Student: The target is a phage tail protein from Streptomyces.

Target sequence: MGNLWIGPPGSMYEIDQAAKSFDRTADLGVSEFKSLGGRVTVTRNLAPVRRIKLSWDLLPPAQARALDRIARRIDHPGPVFLVDPASGNVLAPAQAAGRGEKGATGITGLGQWFRTGSSGTVAESTTAPGTFTFTAVDGGSAVAWGCVSTEGAVGDFPVSPGLQVSFRAPTAIAALGTAGVGIDFKKADGAYLSTTSASGPLVTGTVPAGAAYVTPTAKPGTAGTYSLAGACLTYGGTAADGVPGDGLPPMSVTGYSDTPGRPLPFRNFSLDLVEVSSATG

Starting minibinder: MSEFRREYKRAAKELQRAGKRYVKSVKKAAAKSGGSSSAFAAAFALMGSPDAQEFQRAAEKFEQAYFRYYEEWYRERYEDYSYYDRRRR

Folding the sequences together gives this model.
């Protein structure tokens, strides 16, 4: 079980103190609409907005200072990301289930899924609409995952140096026994830095200095058409089979408190976080 | 352990067994043809075979089981947490 990390890509700060509270809620987006005839219609959003409240007692001054700077956006103007040690899979929920909407794939560019090798095709299933597959045709066939924001924008998965990252291939690809997987590390400007890879369905690595983003990749190693369900990208642990996607939404600090915890240098600190669109970052 | 999580794990095991059988069929066919490029050609020739169809059916079963488990997991993580939060006030 890893520690909590919070901050912008490439500059997340690890908090090694156990939080006093770590409250998660979701705005389900339920609304009621009344017509002039008195009928009530209820709708529900498919992607609830997340809210997180964190608090710590007696944080060391250096950790409290780092959180203060993050909350005030002193060092970085964009959104922050939270590595939740209880989250087993930072892929988006639909993405982890192998599901997407029209436009979920890229052939040579970023998407929820895109071809990253010399061959292969990601496509929506003709028999099960909304589900996606990867067709491998030779040993160079490889597929990659992009990080999907709330408004559908796609980027690379944010990380910071020292964070452990682990990727496990989709269950159908892992079942082959011929799969290979990789984690591509990228700089803050998106430039390629290095790759950690493994033969087999699972790879784990530590984010190197200079990296701000990762792209997980998979090669089936056998020709065929494979479901993309069951992939797992985990921070601070080992990627496991069958872990539902929790996503890694960009967050905004909407409130914070930094008070003396005792007469000495320790601080009592709290943060209120809400999910936002990465497009505003 | 929930019923949906158990069903998901069973479907994952069935998919693993079907995948191993499919790969074994590909390796056997490739051995008759010789060479590594023969393995990919053999896999294409076996698309539509009984082993490939069984693997595809196991994958579809797994996807449905995963989705049911995901819905249960999501409700427990977010809806029950909100209930607990209300009681503390």
């Amino acid at each position: 079980m890893g520690n909590l990390w919070i901050g912008p890509p490439g500059s997340m700060y690890e908090i090694d103190q156990a939080a006093k509270s770590f409250d998660r809620t979701a705005d389900l987006g339920v609304s009621e609409f009344k017509s002039l005839g008195g009928r009530v219609t209820v709708t529900r959003n498919l992607a609830p907005v997340r809210r997180i409240k964190l608090s710590w007692d007696l944080l060391p001054p250096a950790q409290a200072r780092a959180l203060d700077r993050i909350a005030r956006r002193i060092d970085h103007p964009g959104p922050v990301f939270l590595v939740d040690p209880a989250s087993g899979n930072v892929l988006a929920p639909a993405q982890a289930a192998g599901r997407g909407e029209k436009g979920a794939t890229g052939i040579t560019g970023l998407g929820q899924w895109f071809r990253t090798g010399s061959s292969g095709t990601v496509a929506e299933s003709t028999t099960a609409p909304g589900t996606f597959t990867f067709t491998a045709v030779d040993g160079g066939s490889a597929v990659a995952w992009g990080c999907v924001s709330t408004e559908g924008a796609v980027g690379d998965f944010p990380v910071s140096p020292g964070l452990q990252v682990s990727f496990r291939a989709p269950t159908a690809i892992a079942a082959l026994g011929t799969a290979g997987v990789g984690i591509d590390f990228k700089k803050a400007d998106g430039a390629y830095l290095s790759t950690t890879s493994a033969s087999g369905p699972l790879v784990t690595g530590t984010v190197p200095a200079g990296a701000a983003y990762v792209t997980p990749t998979a090669k089936p190693g056998t020709a065929g058409t494979y479901s993309l369900a069951g992939a797992c990208l985990t921070y601070g642990g080992t990627a496991a089979d069958g872990v539902p996607g929790d996503g890694l939404p960009p967050m905004s600090v909407t409130g914070y408190s930094d008070t003396p915890g005792r007469p000495l240098p320790f601080r009592n600190f709290s943060l209120d976080l809400v999910e936002v669109s990465s497009a505003t970052g | 352990m929930s019923e949906f999580r158990r069903e998901y794990k069973r479907a994952a095991k069935e998919l693993q067994r079907a995948g191993k059988r499919y790969v074994k069929s590909v390796k056997k066919a490739a051995a008759k043809s010789g060479g590594s490029s023969s393995a990919f050609a053999a896999a294409f020739a076996l698309m539509g075979s009984p082993d490939a169809q069984e693997f595809q059916r196991a994958a579809e079963k797994f996807e449905q089981a995963y989705f049911r488990y995901y819905e249960e997991w999501y409700r427990e993580r977010y809806e029950d947490y909100s209930y607990y939060d209300r009681r503390r006030r």

Tutor: All structures and binding outcomes here are model predictions, so experiments might show something different.

Student: What is the binding outcome of F62N+Y74R in the binder?

Tutor: Predicted binding is greatly impaired, so the start remains the working design. On helix 3, F62 rests against target T171 and A229, while Y74 only grazes target P48. The variant has no reliable placement. Putting a polar amide against those methyl groups is a plausible cause, but the two changes aren't separated.

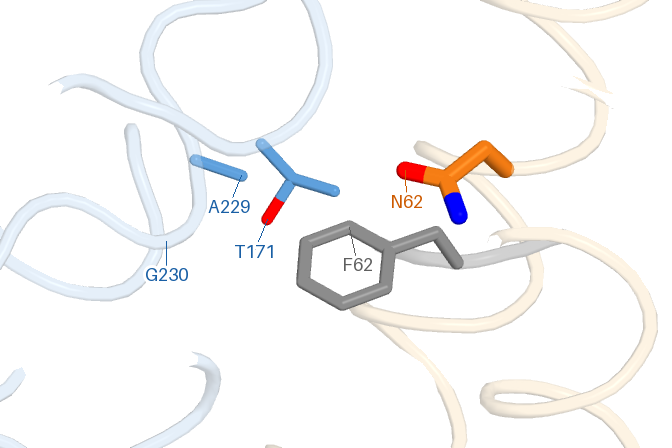
F62N beside target T171, A229 and G230, with the old side chain gray, the new one orange and target residues blue. Throughout, dashed lines are the polar contacts of just the one model drawn; the text counts only contacts that most of the models share.

Student: True or false: R77Y would cost the binder some binding.

Tutor: True, predicted binding drops, and R77 stays. This helix 3 arginine forms a salt bridge with target D246, despite lying near the target's positive R24. With tyrosine, no dependable pose emerges, perhaps because the charge pairing is gone.

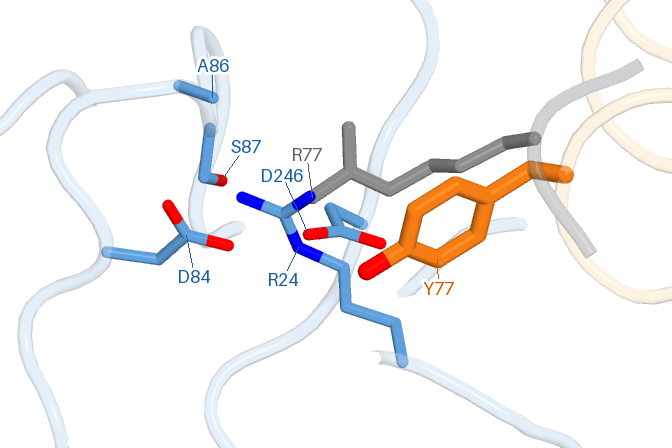
R77Y overlaid on the earlier pose, near target R24, D84 and D246.

Student: Compared with the working design, does Q16Y improve binding?

Tutor: Yes, predicted binding improves, and Q16Y is kept. On helix 1, glutamine merely brushes target A175. Tyrosine lies against target T171, A174 and A175 and hydrogen-bonds to target R168. Its ring probably covers those small side chains while still offering a polar tip.

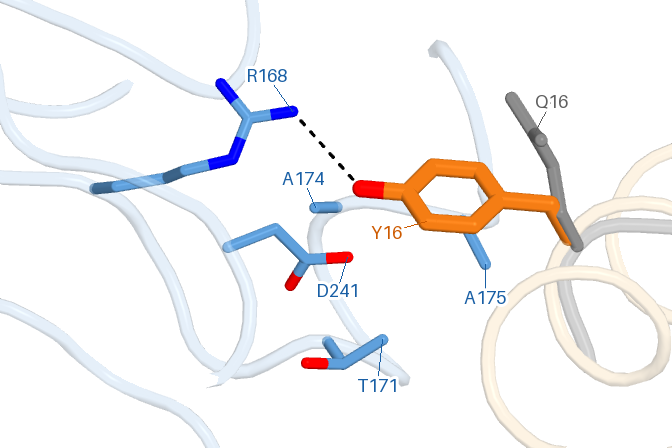
Q16Y among target R168, T171, A174 and A175.

Student: True or false: V23W+Y74M+R77W would outperform the working design.

Tutor: False, it is predicted to do far worse and is discarded. Beforehand, V23 on helix 1 meets target L176, Y74 skims target P93, and R77 pairs with target D246. The variant cannot be placed confidently. Losing that salt bridge or crowding the surface with tryptophans could each contribute.

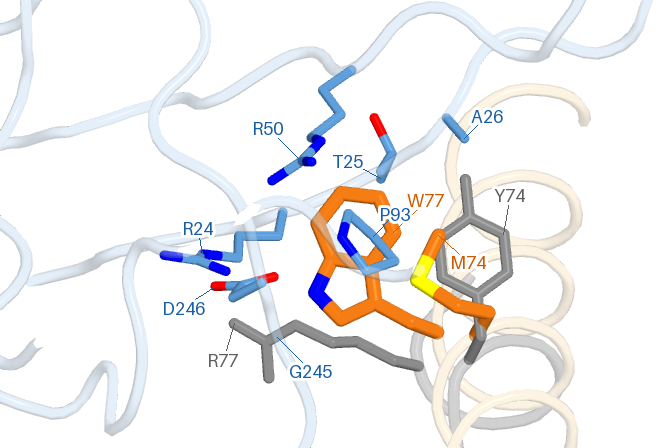
R77W and Y74M overlaid on the earlier pose, near target R24, P93 and D246.

Student: Does binding rise after A59P+R86E?

Tutor: No, computed binding falls sharply, and neither change stays. Neither A59 on helix 3 nor R86 on helix 4 holds a steady target contact, so contacts don't explain why the pose becomes uncertain. Proline may disrupt helix 3, which carries much of the interface.

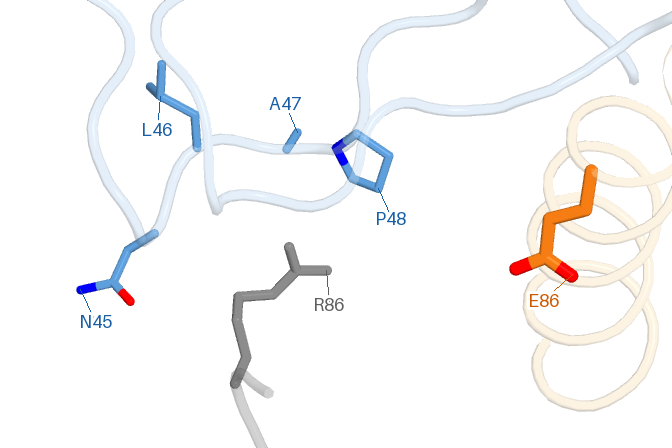
R86E overlaid on the earlier pose, near target N45, L46, A47 and P48.

Student: Characterise the outcome of E63F.

Tutor: Predicted binding is severely impaired, so E63 remains. From helix 3, it touches and hydrogen-bonds to target S227. Phenylalanine leaves no trustworthy pose; a bulky nonpolar ring may fit poorly beside that small polar residue.

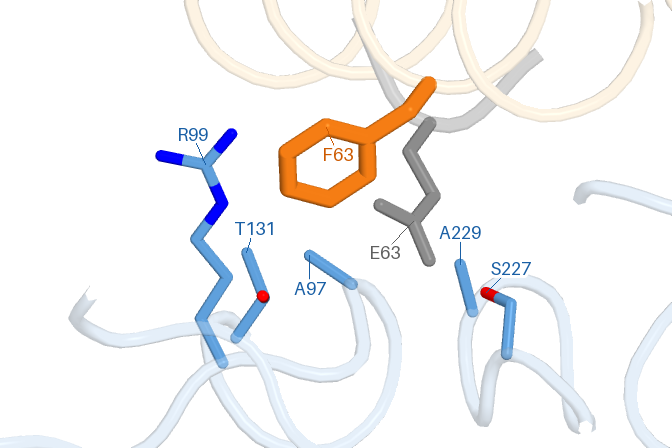
E63F overlaid on the earlier pose, near target R99, S227 and A229.

Student: True or false: V23I+F40H+A59L would weaken binding.

Tutor: True, the predicted loss is large, and all three are dropped. V23 contacts target L176, A59 has no steady partner, and F40 on helix 2 spans two target loops, V137 to G139 and G221 to A223. The variant's placement is uncertain. The more polar histidine may cover those loops poorly, though its effect isn't isolated.

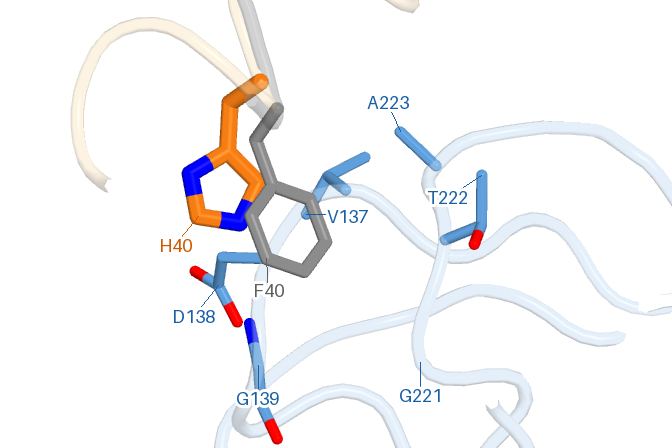
F40H overlaid on the earlier pose, between target V137 to G139 and G221 to A223.

Student: Does the Y8K version bind better than the working design?

Tutor: Yes, modelled binding improves, and Y8K is carried forward. On helix 1, lysine keeps tyrosine's hydrogen bond to the target's G242 backbone but gives up the packing there. Binder E63 also loses its hydrogen bond to target S227. These contacts don't explain the gain, though attraction to the target's nearby D241 might.

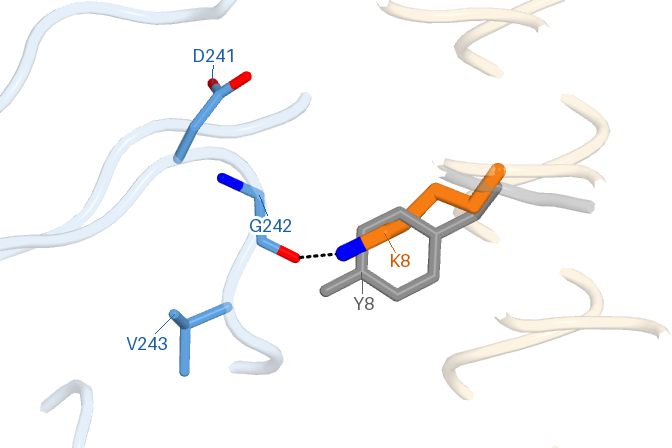
Y8K beside target D241, G242 and V243.

Student: True or false: F40Y would beat the working design.

Tutor: False, they roughly tie in the predictions, so F40 stays. Tyrosine covers the same two loops and adds hydrogen bonds to the backbone of target D138 and G139, while binder Y16 gains contact with target D241. The new bonds may only repay the cost of taking the hydroxyl out of water.

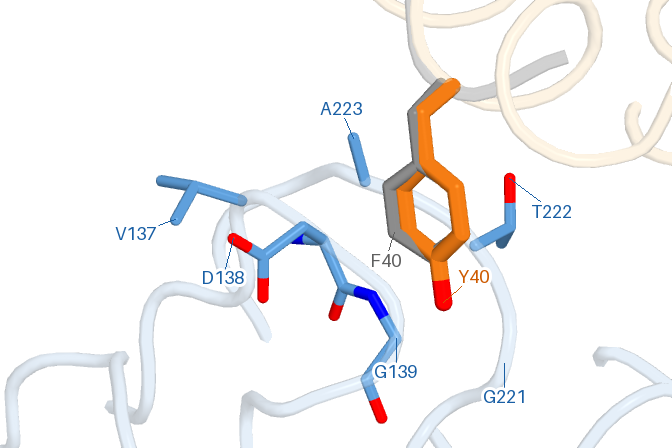
F40Y with target V137 to G139 and G221 to A223.

Student: Determine whether binding rises after F62L.

Tutor: No, predicted binding falls steeply, and F62 is retained. Its ring sits on target T171 and A229, whereas leucine yields no reliable pose. Being hydrophobic is apparently not enough here; the ring's size or flat shape seems to matter.

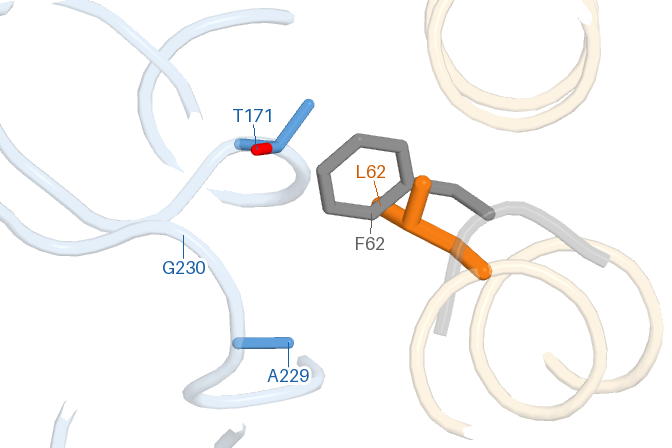
F62L beside target T171, A229 and G230.

Student: How does Y22L+Y66A+R77E turn out?

Tutor: Computed binding is heavily impaired, and the variant is set aside. In the working design, Y22 on helix 1 only grazes target L176, T222 and A223, and R77 now just brushes target R24. Y66 on helix 3, however, nestles against target A96, A97, G242 and P244 and hydrogen-bonds to the backbone of target A96 and V243. Alanine could replace little of that, a likely but unisolated reason that no convincing pose remains.

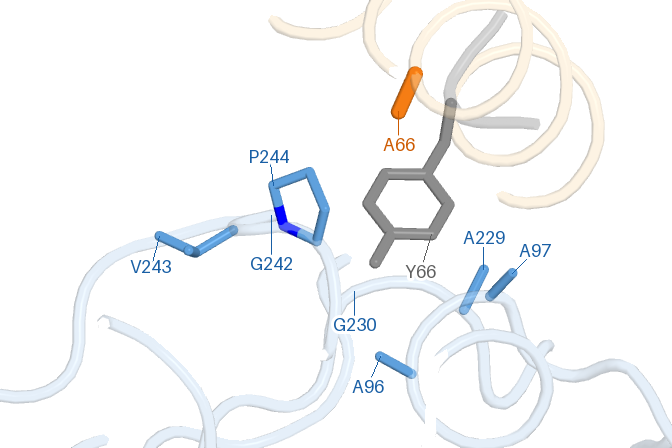
Y66A overlaid on the earlier pose, among target A96, A97, V243 and P244.

Student: True or false: F44L would cost some binding.

Tutor: False, predicted binding is about the same, and without a gain F44 stays. On helix 2, phenylalanine touches target V137 and A223, while leucine reaches only A223. That contact with V137 seems dispensable, perhaps because binder F40 also covers it.

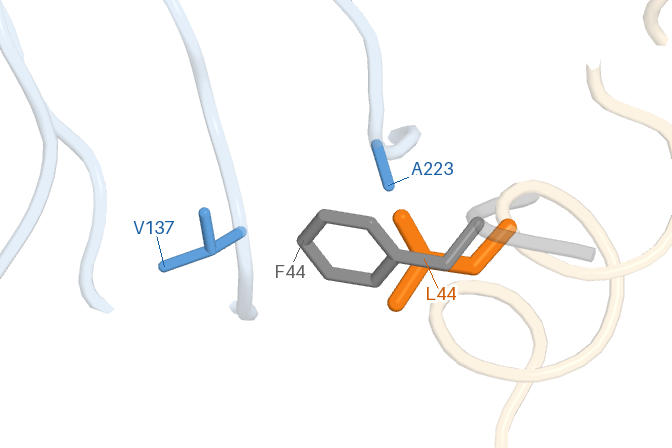
F44L beside target V137 and A223.

Student: Against the working design, is F55L an improvement?

Tutor: No, predicted binding declines greatly, so F55 remains. From helix 3, it fits against target A172, L176 and Y226. The leucine variant has no dependable placement, suggesting that the smaller side chain cannot fill this hydrophobic patch.

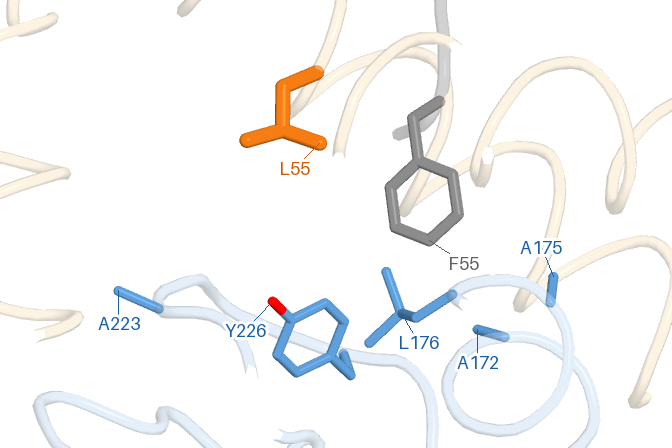
F55L overlaid on the earlier pose, near target A172, L176 and Y226.

Student: True or false: F40M+F44W+Y66H would outperform the working design.

Tutor: False, it is predicted to fall far behind and is dropped. F40 and F44 normally share target V137 and A223, while Y66 bridges the backbone of target A96 and V243. No credible pose survives. Methionine lacks the ring, tryptophan adds bulk and histidine has less reach, so any of them could be responsible.

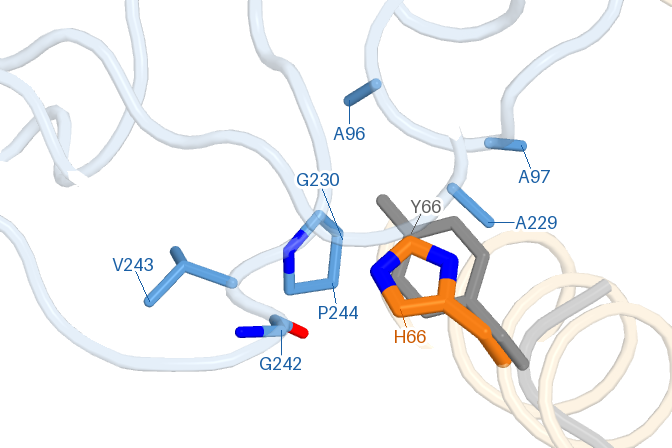
Y66H among target A96, A97, V243 and P244.

Student: Does binding rise with L15A+Y84E?

Tutor: No, modelled binding falls, and neither change is kept. L15 on helix 1 lies against target T171 and A172, whereas alanine only skims target A175. Position 84 on helix 4 has no steady contact either way. Binder F55 and F62 gain contacts with target A175 and G230 respectively, but these probably don't make up for the missing leucine.

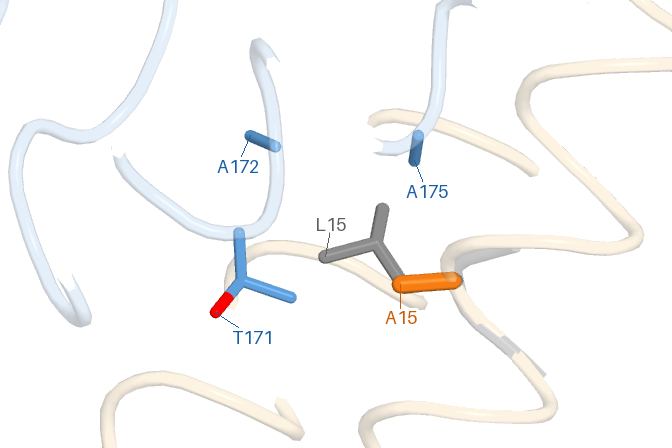
L15A beside target T171, A172 and A175.

Student: Characterise the outcome of A39L+R87I.

Tutor: Predicted binding improves, and both join the working design. On helix 2, A39 has no steady partner, while leucine lightly touches target T178, G221 and T222. Position 87 on helix 4 makes no lasting contact before or after. Elsewhere, binder D80 meets target L28, binder Y83 meets target P48, and binder R86 hydrogen-bonds to the target's L46 backbone. The benefit may be indirect, and neither change can be credited alone.

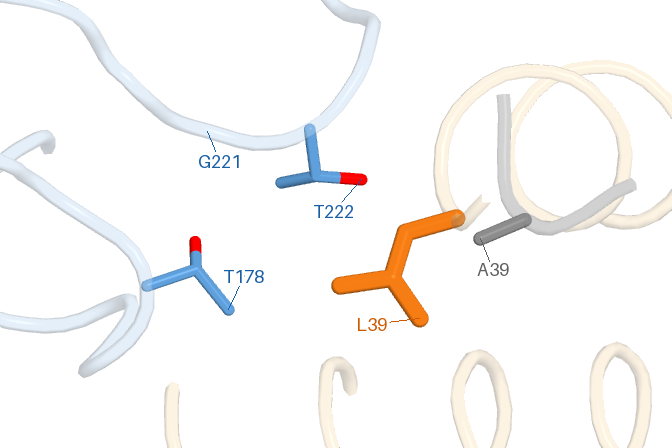
A39L near target T178, G221 and T222.

Student: True or false: V23K+A43S+F67L would cost binding.

Tutor: False, it gains predicted binding, and all three are kept. K23 preserves valine's contact with target L176 and adds a hydrogen bond to its backbone, but loses target T178. On helix 2, S43 likewise keeps target A223 and bonds to its backbone, also touching target T222. On helix 3, L67 meets target R99 as phenylalanine does.

The pose shifts too. Binder Y84 reaches target F22, and binder D85 nears the like-charged target D23, while binder F55, D80 and Y83 lose target Y226, L28 and P48 respectively. The new backbone bonds may help, but the contributions can't be separated.

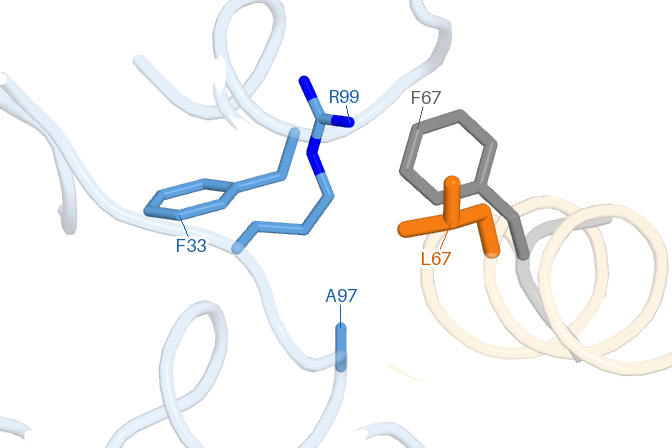
F67L near target F33, A97 and R99.

Student: Which design is best overall?

Tutor: The one carrying Y8K+Q16Y+V23K+A39L+A43S+F67L+R87I. It is predicted to bind far better than the start, with a confidently modelled interface.

Final sequence: MSEFRREKKRAAKELYRAGKRYKKSVKKAAAKSGGSSSLFAASFALMGSPDAQEFQRAAEKFEQAYLRYYEEWYRERYEDYSYYDRIRR

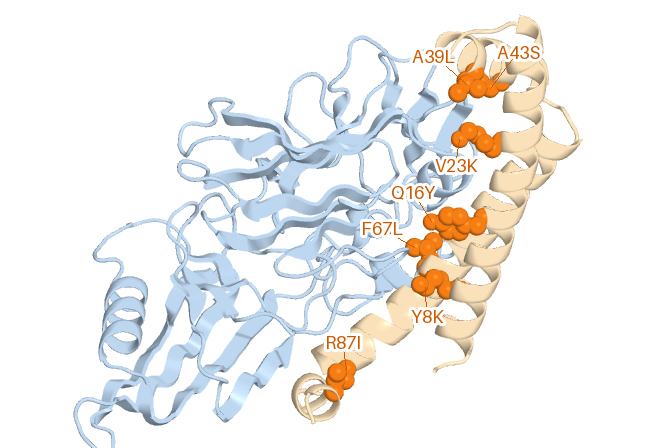
The final complex, with the target pale blue, the binder pale orange and side chains that differ from the start as orange spheres.

Student: What does this target want from a binder?

Tutor: The predictions favor aromatic rings against its small and hydrophobic side chains: tyrosine at binder position 16, phenylalanine at 55 and 62, and either ring at 40. Combined changes also point, less directly, to keeping L15 and Y66. Position 44 accepts phenylalanine or leucine.

Around that core, they favor lysine at 8, glutamate at 63 and arginine at 77, near target D246. Hydrogen bonds from binder K23 and S43 to the target's backbone may help too. They argue against leucine at 55 or 62, phenylalanine at 63, tyrosine at 77 and, more tentatively, proline within helix 3.